Mutating a minibinder against a transposase zinc-finger protein

The target is the transposase IS204/IS1001/IS1096/IS1165 zinc-finger domain-containing protein from Eubacteriales.

Target sequence: MLYLDDIKVEFESQGFKGTHIGISPDKDKSVLFLESVRSTQTVWCPYCGDSVYIYENGQVKLKDIPIQRGTTHIWNFFIHRYQCNCCHETFTEEIPFKYPGTRITYRAANRIKGFLQQKIVMNQYKRINPKTHDKMCLGIYFFIWF

Starting binder sequence: QSAYEGAAEMAQRPGFRIIFGPLFEANGKTIDELIEYARAKAEEDDDDDDSLEARFEVVADFLAQPQ

The two are predicted to dock like this:
């Protein structure tokens, strides 16, 4: 519940509405369902700039940061596929939250990269200073979140 | 499966190379070296401790090693 409130503004600014979160029967997976709310009247052909219509609907699934430790969390986007009324080229609605070339959200990818960078530095520091047992080791708690 | 096997499997995915390739270069390592390391460790270790957290722990430990 609080998770949805934290990211709602980001979705809405990009033309998506979060509808609900589903949890699997064994509670090892959660899915945030997101629907495109863009009007076709605000969408323009990227090739020629003319108007478009929806010729097909689709789904895109991205892995995101787990809501609870040890679970998998998915963003499931219900999106539109468009065809230009003028040049007849087709294209798929963009999802600005997707890390290019992957099925992972930007925030999940950036979070993992951040934890890895911190853990590498801490492990290098501990190798040089083996008596390190202080608060600088708190990166272990951030690592547990994945 | 073990976290070592899981890390090797994860590291073979194209998305892993896209996201983490620059981090490996910055630490003087390659993803292929991680895969070799993880497979060798998996032969020594038959634990059934595979998880996403454990996989990334394997990666972080590898990248922290001296060149």
């Amino acid at each position: 519940m609080l998770y949805l409130d934290d990211i709602k503004v980001e979705f809405e600014s990009q033309g998506f509405k979060g509808t609900h979160i589903g949890i699997s029967p064994d509670k090892d997976k959660s899915v945030l369902f997101l629907e495109s709310v863009r009007s076709t009247q605000t969408v323009w052909c990227p090739y020629c700039g003319d108007s478009v219509y929806i010729y097909e609907n689709g789904q895109v699934k991205l892995k995101d940061i787990p809501i609870q430790r040890g679970t998998t969390h998915i963003w499931n986007f219900f999106i539109h596929r468009y065809q230009c009324n003028c040049c007849h080229e087709t294209f798929t609605e963009e999802i600005p939250f997707k890390y290019p070339g992957t099925r992972i959200t930007y925030r999940a990818a950036n979070r993992i990269k951040g934890f890895l960078q911190q853990k590498i530095v801490m492990n290098q520091y501990k190798r040089i200073n083996p008596k390190t047992h202080d608060k600088m080791c708190l990166g272990i708690y951030f690592f547990i979140w994945f | 499966q073990s976290a070592y096997e899981g890390a090797a499997e994860m590291a073979q995915r194209p998305g892993f190379r896209i996201i983490f390739g620059p981090l490996f270069e910055a630490n003087g390592k390659t993803i292929d070296e991680l895969i070799e390391y993880a497979r060798a460790k998996a032969e020594e270790d038959d634990d059934d401790d595979d998880s996403l957290e454990a996989r990334f722990e394997v990666v972080a430990d590898f990248l922290a090693q001296p060149q």

All structures and binding outcomes here are computed predictions, with no measured affinities behind them.

The first mutant, G15K/L52F/Q65P, ranks worse than the starting design. All three binder positions originally make only marginal contact. Now K15 hydrogen-bonds to the backbone of target W145, F52 lies against target F142 and F146, and P65 meets target Q124 and R127. However, the pose shifts, and binder A64 and P66 lose their contacts with target N123 and R127, which may offset the gains. The starting design remains the current lead.

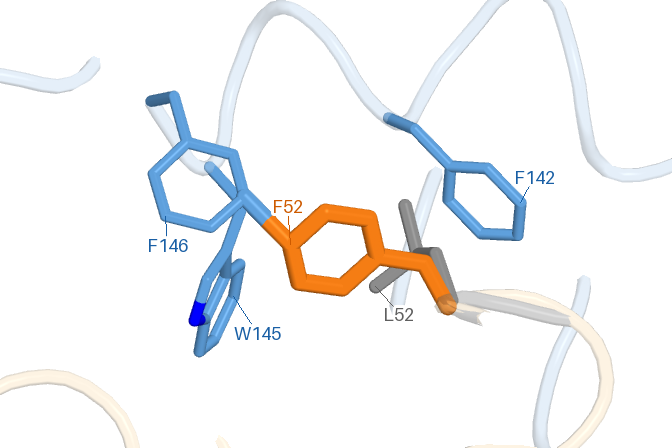
L52F near target F142, W145 and F146, with the old binder laid onto the new pose; in close-ups the old side chain is gray, the new one orange and target residues blue. In every panel, a dashed line is a polar contact in that particular model; the discussion ignores those that don't recur across predictions.

With F20Y/E53I/E57V, predicted binding is far weaker, and the binder cannot be placed reliably. In the current lead, F20 in helix 2 rests on target I112, K113 and L116. In helix 4, E53 grazes target F143 and F146, and E57 forms a salt bridge with target K119. Adding a hydroxyl to a greasy contact and removing the salt bridge are both plausible costs.

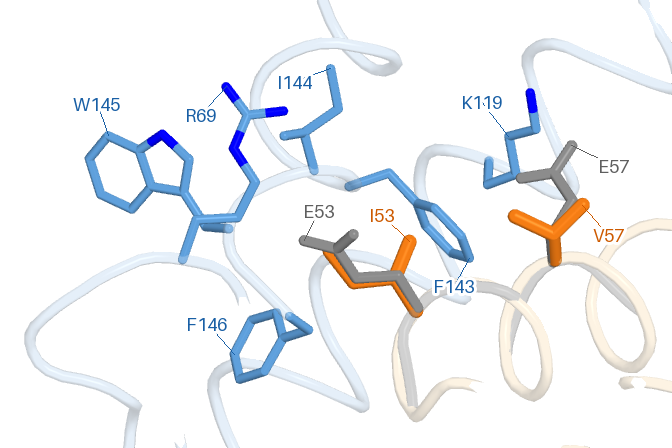
E53I/E57V laid onto the earlier pose, near target R69, K119 and F143 to F146.

I18V/L23F is inferior by the score. In binder helix 2, the shorter V18 keeps target Y99 but loses G101, while the larger F23 adds target K113 to leucine's contacts with L116, Q117 and I120. Either the lost reach or the added bulk could be responsible.

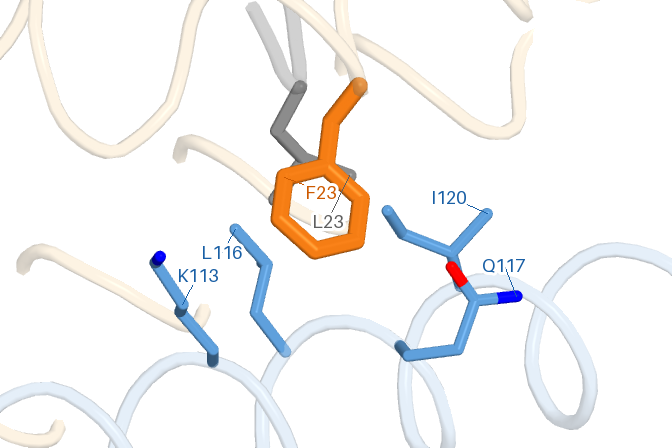
L23F with target K113, L116, Q117 and I120.

L52F/A64S leaves predicted binding essentially unchanged. Binder position 52 trades a faint contact with target F146 for a faint one with target K63. At the end of helix 4, A64 sits against target N123, whereas serine only brushes I120, N123 and R127. Both mutations seem tolerated, but neither is kept.

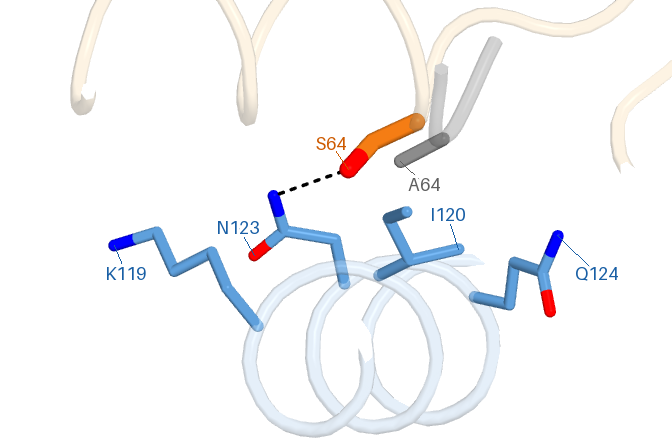
A64S with target K119, I120, N123 and Q124.

Predicted binding drops sharply for E53V/E57I, and no dependable complex emerges. This time binder F20 is intact, so changing the two glutamates is enough. The salt bridge to target K119 goes, and two beta-branched residues, which suit helices less well than glutamate, enter helix 4. Either effect could matter.

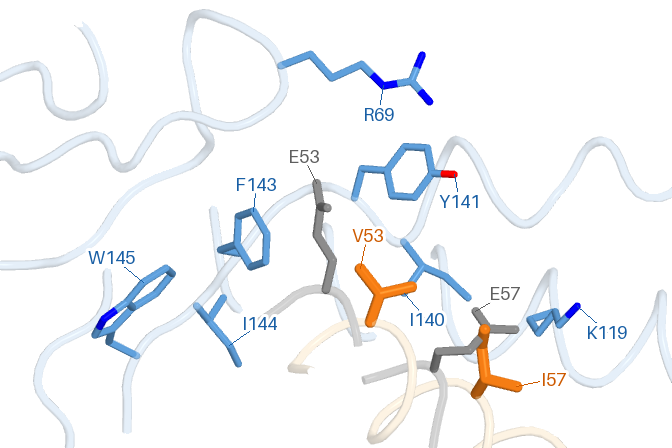
E53V/E57I with target R69, K119, I140, Y141 and F143 to W145.

L63Y/A64Y ranks far worse, with an uncertain binding mode. In the current lead, binder L63 contacts target I120 and binder A64 contacts target N123. Two large rings probably crowd a place where the helices approach closely.

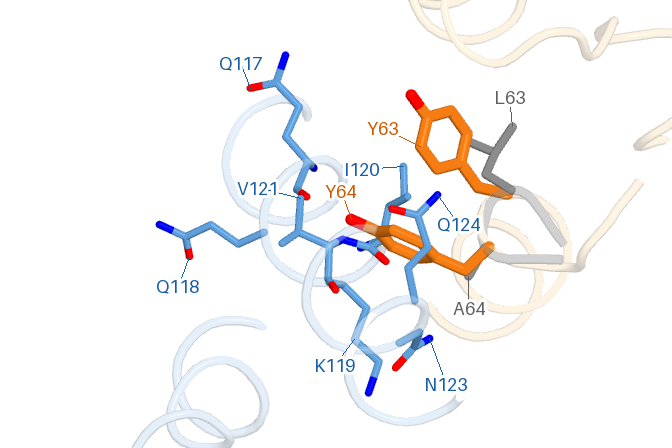
L63Y/A64Y laid onto the earlier pose, near target Q117 to V121, N123 and Q124.

For F20P/D61E, predicted binding is greatly reduced and the docking is unreliable. Proline removes the binder ring that covers target I112, K113 and L116, and it lacks the backbone NH that a helix needs. That is the likelier culprit, although lengthening binder D61 may also disturb its hydrogen bond to target N123.

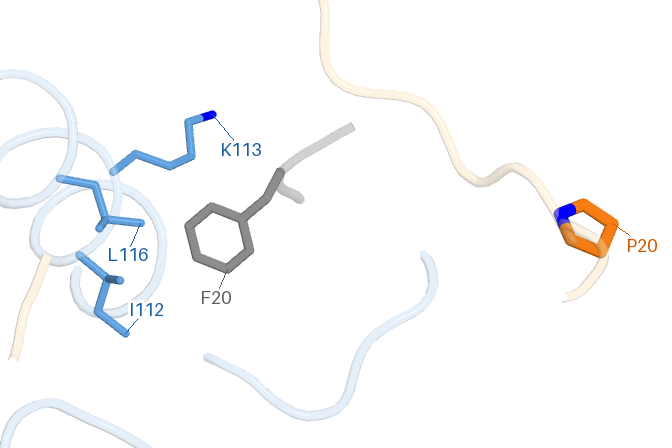
F20P laid onto the earlier pose, near target I112, K113 and L116.

I18D/F56W is far inferior by the score and yields no trustworthy structure of the complex. Binder I18 normally lies on target Y99 and G101, and binder F56 on target I112. Aspartate puts a charge into the first contact, and tryptophan demands more room at the second; their effects cannot be separated.

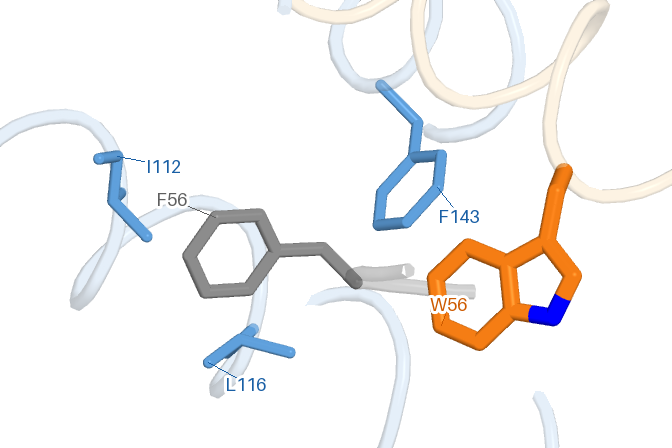
F56W laid onto the earlier pose, near target I112, L116 and F143.

A64V/Q65S gives weaker predicted binding, again with the placement in doubt. Binder Q65 hardly reaches target R127, so suspicion falls on position 64. A branched valine may fit against target N123 less easily than alanine or serine.

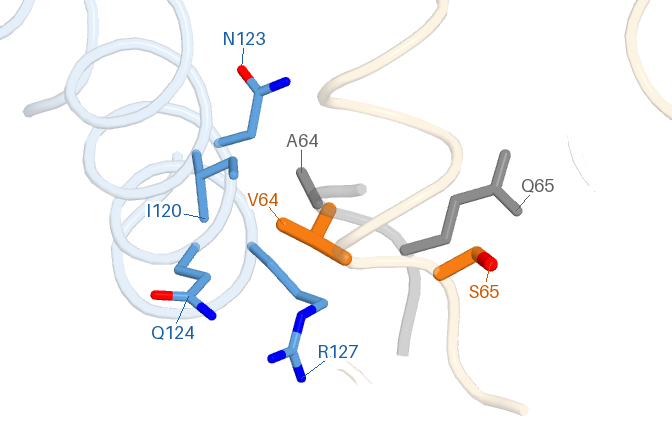
A64V/Q65S with target I120, N123, Q124 and R127.

A64S/Q65D ranks about level with the current lead and is not adopted. Binder S64 now rests against target I120 rather than N123, and its backbone hydrogen-bonds to target R127. D65, like the glutamine, only skims R127, so a nearby opposite charge brings no evident benefit.

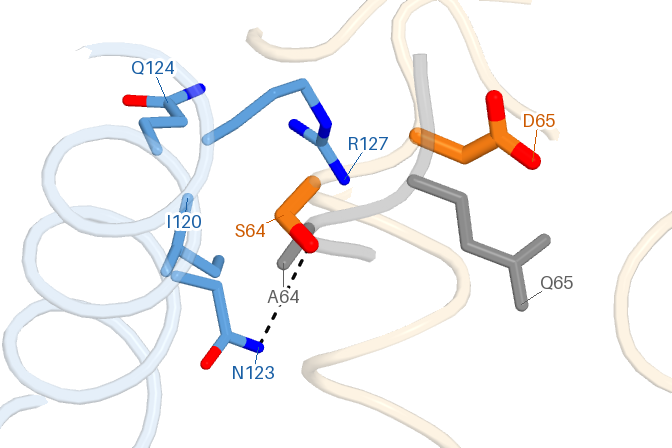
A64S/Q65D with target I120, N123, Q124 and R127.

Predicted binding is much weaker with E57F/P66E, whose position on the target is unresolved. Phenylalanine cannot replace the binder's salt bridge to target K119, and the tail loses the proline that leans on target R127. Glutamate could in principle pair with that arginine, but it does not rescue this mutant.

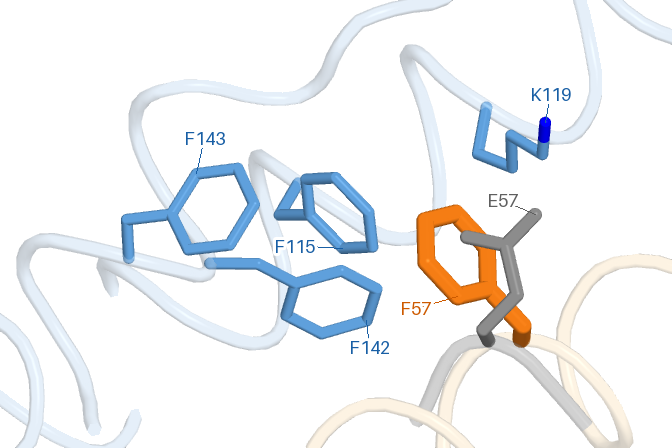
E57F with target F115, K119, F142 and F143.

G15Q/F20E/Q65D ranks far worse and has no credible docked arrangement. Binder G15 only grazes target T102, and Q65D has already been tolerated. F20E is therefore the main suspect: burying a carboxylate against target I112 and L116 should be costly, even with K113 nearby.

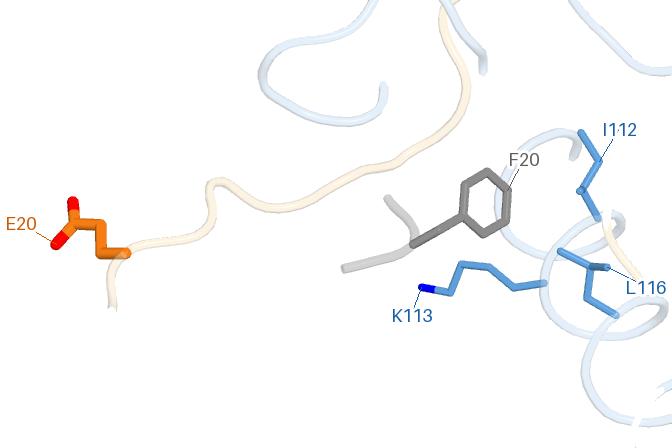
F20E laid onto the earlier pose, near target I112, K113 and L116.

With G15D/L52M, predicted binding is improved. Binder D15 sits properly against target T102, and M52 reaches target F142 and F146, where leucine had only a slight touch on F146. Binder R13 also gains target F146, while binder I19 and F20 gain W145. Flexible methionine may help the target's aromatic tail settle against the binder, though the credit belongs to the pair. This mutant becomes the current lead.

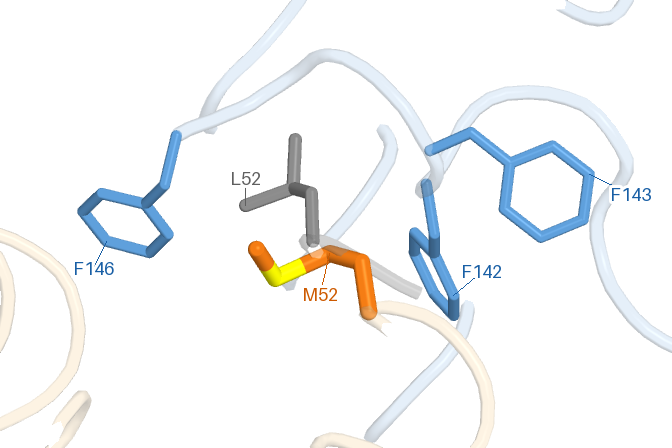
L52M with target F142, F143 and F146.

F20R/E57A shows greatly reduced predicted binding, without a reliable pose. In the current lead, binder F20 contacts target I112, K113, L116 and W145, and binder E57 pairs with target K119 and touches L138. Arginine brings positive charge into a largely nonpolar site beside a lysine, while alanine offers K119 no polar partner. Both probably hurt.

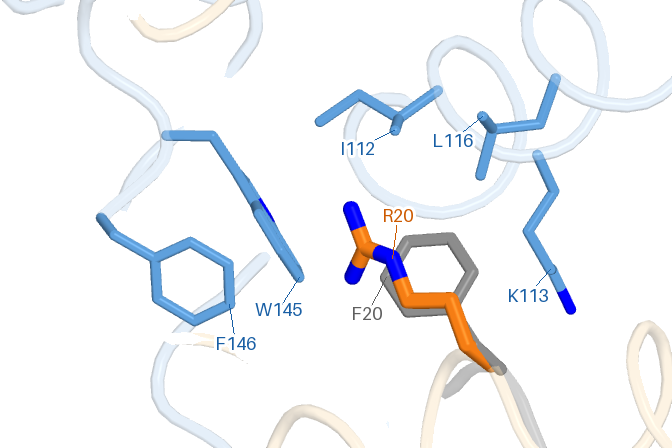
F20R laid onto the earlier pose, near target I112, K113, L116, W145 and F146.

L23Q/F56M/V59P is far inferior by the score, and its binding mode is undetermined. All three original binder residues touch target L116; L23 also reaches target I120, and F56 reaches I112, F142 and W145. A polar glutamine on this patch and a proline within helix 4 are likely liabilities. They leave the effect of the methionine impossible to judge.

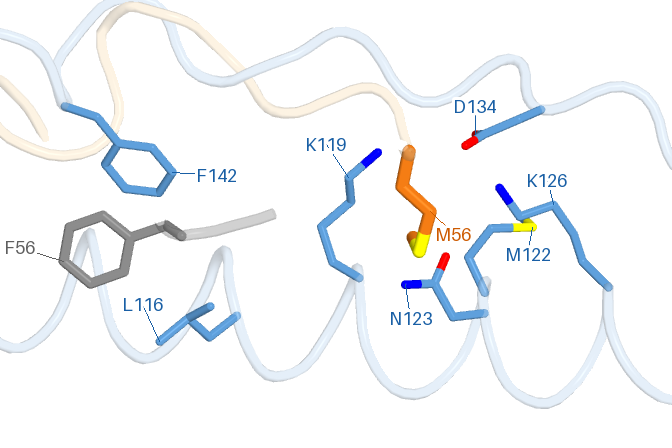
F56M laid onto the earlier pose, near target L116, K119, M122, N123, K126, D134 and F142.

For I18L/Q65R, predicted binding is about the same, and the current lead stays. Binder L18 keeps target G101 but loses Y99, and R65 remains at the fringe of target R127. Position 65 has now accepted either charge, which suggests that it contributes little.

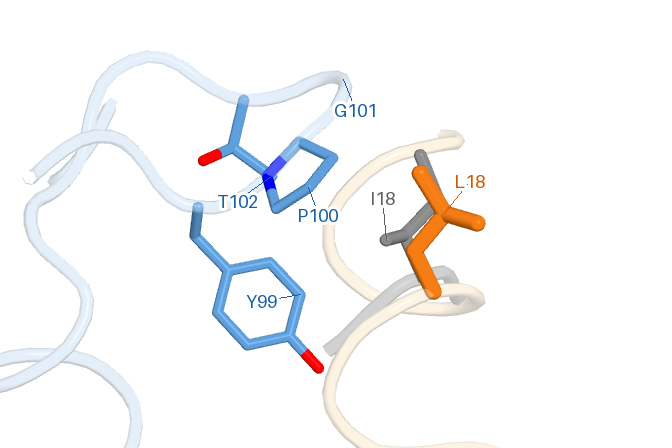
I18L with target Y99, P100, G101 and T102.

F20L/E57N is superior by the score and replaces the current lead. Binder L20 retains only target L116 from the ring's contacts, and N57 gives up the salt bridge for light contact with target F115 and K119. Binder D15 gains target I104, while binder I19 loses W145. These mostly thinner contacts do not explain the gain. They do show that neither the ring nor the salt bridge is indispensable: staying nonpolar at 20 and polar at 57 may be what matters.

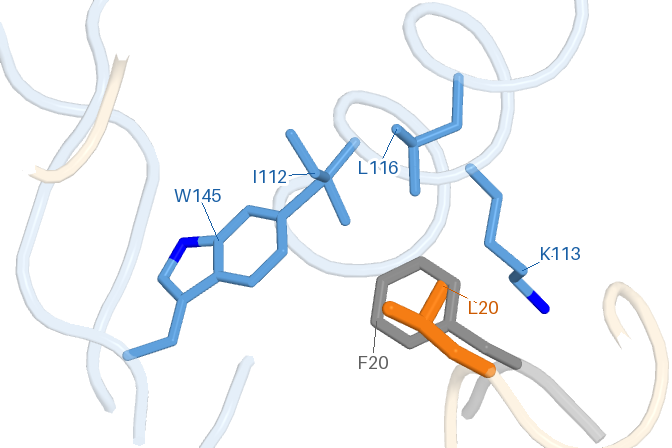
F20L with target I112, K113, L116 and W145.

Predicted binding is far weaker for D15N/F16A, and the complex is no longer modelled with confidence. In the current lead, binder D15 contacts target T102, I104 and F146, and binder F16 also lies against F146. Asparagine keeps the shape but drops the charge, whereas alanine removes a whole ring. Losing F16 may be the larger blow, but neither mutation is tested alone.

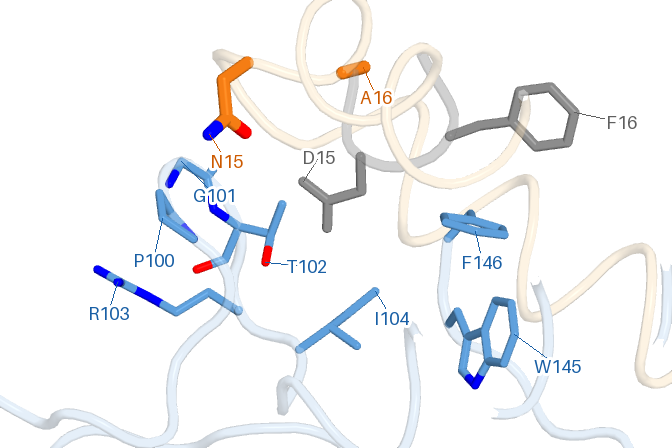
D15N/F16A laid onto the earlier pose, near target P100 to I104, W145 and F146.

L23I/N27Y/F56M gives stronger predicted binding and becomes the current lead. Binder I23 keeps target L116 and Q117 and exchanges I120 for K113. Y27 covers target I120, which the asparagine scarcely reached. M56 retains target L116 but releases I112 and F146, and binder L63 gains L116. The benefit may come from extending nonpolar cover along the target helix. Since F56M is accommodated here, its earlier companions, L23Q and V59P, are the likelier cause of that mutant's loss.

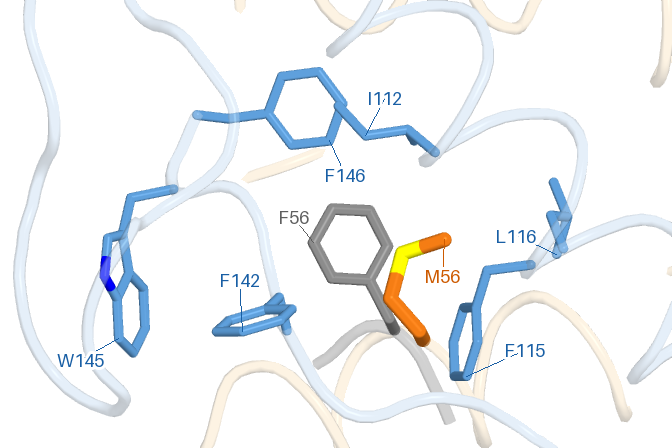
F56M with target I112, F115, L116, F142, W145 and F146.

This mutant is the best design overall. It carries G15D/F20L/L23I/N27Y/L52M/F56M/E57N, ranks far better than the start and has a confidently predicted interface.

Final binder sequence: QSAYEGAAEMAQRPDFRIILGPIFEAYGKTIDELIEYARAKAEEDDDDDDSMEARMNVVADFLAQPQ

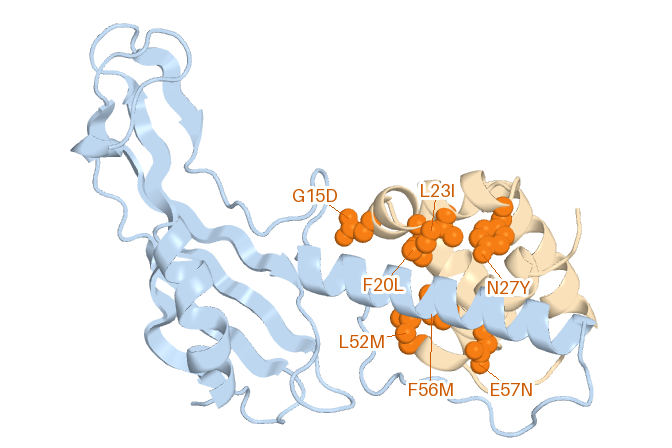
The whole final complex, with the target pale blue, the binder pale orange and side chains that differ from the start as orange spheres.

The predictions favor a binder that covers target I112, L116 and I120 with nonpolar side chains. Binder L20, I23, M56, V59 and L63 converge on L116, while binder Y27, A60 and L63 meet I120. Leucine, isoleucine and methionine suit this core, with tyrosine at its edge. On one flank, binder D15, I18 and I19 cover the target loop from Y99 to I104. The target's aromatic tail also needs cover, with binder M10, R13 and F16 against F146 and binder M52 against F143 and W145.

Along the polar rim, the predictions favor a hydrogen-bonding partner for target K119 at binder position 57, where asparagine serves in the final model. Binder D61 supplies another for target N123, and binder P66 rests on R127. Position 64 does best with a small residue, alanine or serine, while position 65 accepts either charge.

The changes to avoid are charged or polar groups at binder positions 18, 20 and 23, prolines inside the contacting helices, nonpolar residues at 57, added bulk at 56, 63 and 64, and loss of the F16 ring. Each of these is inferred from mutants carrying several mutations, so the pattern is firmer than the verdict on any single residue.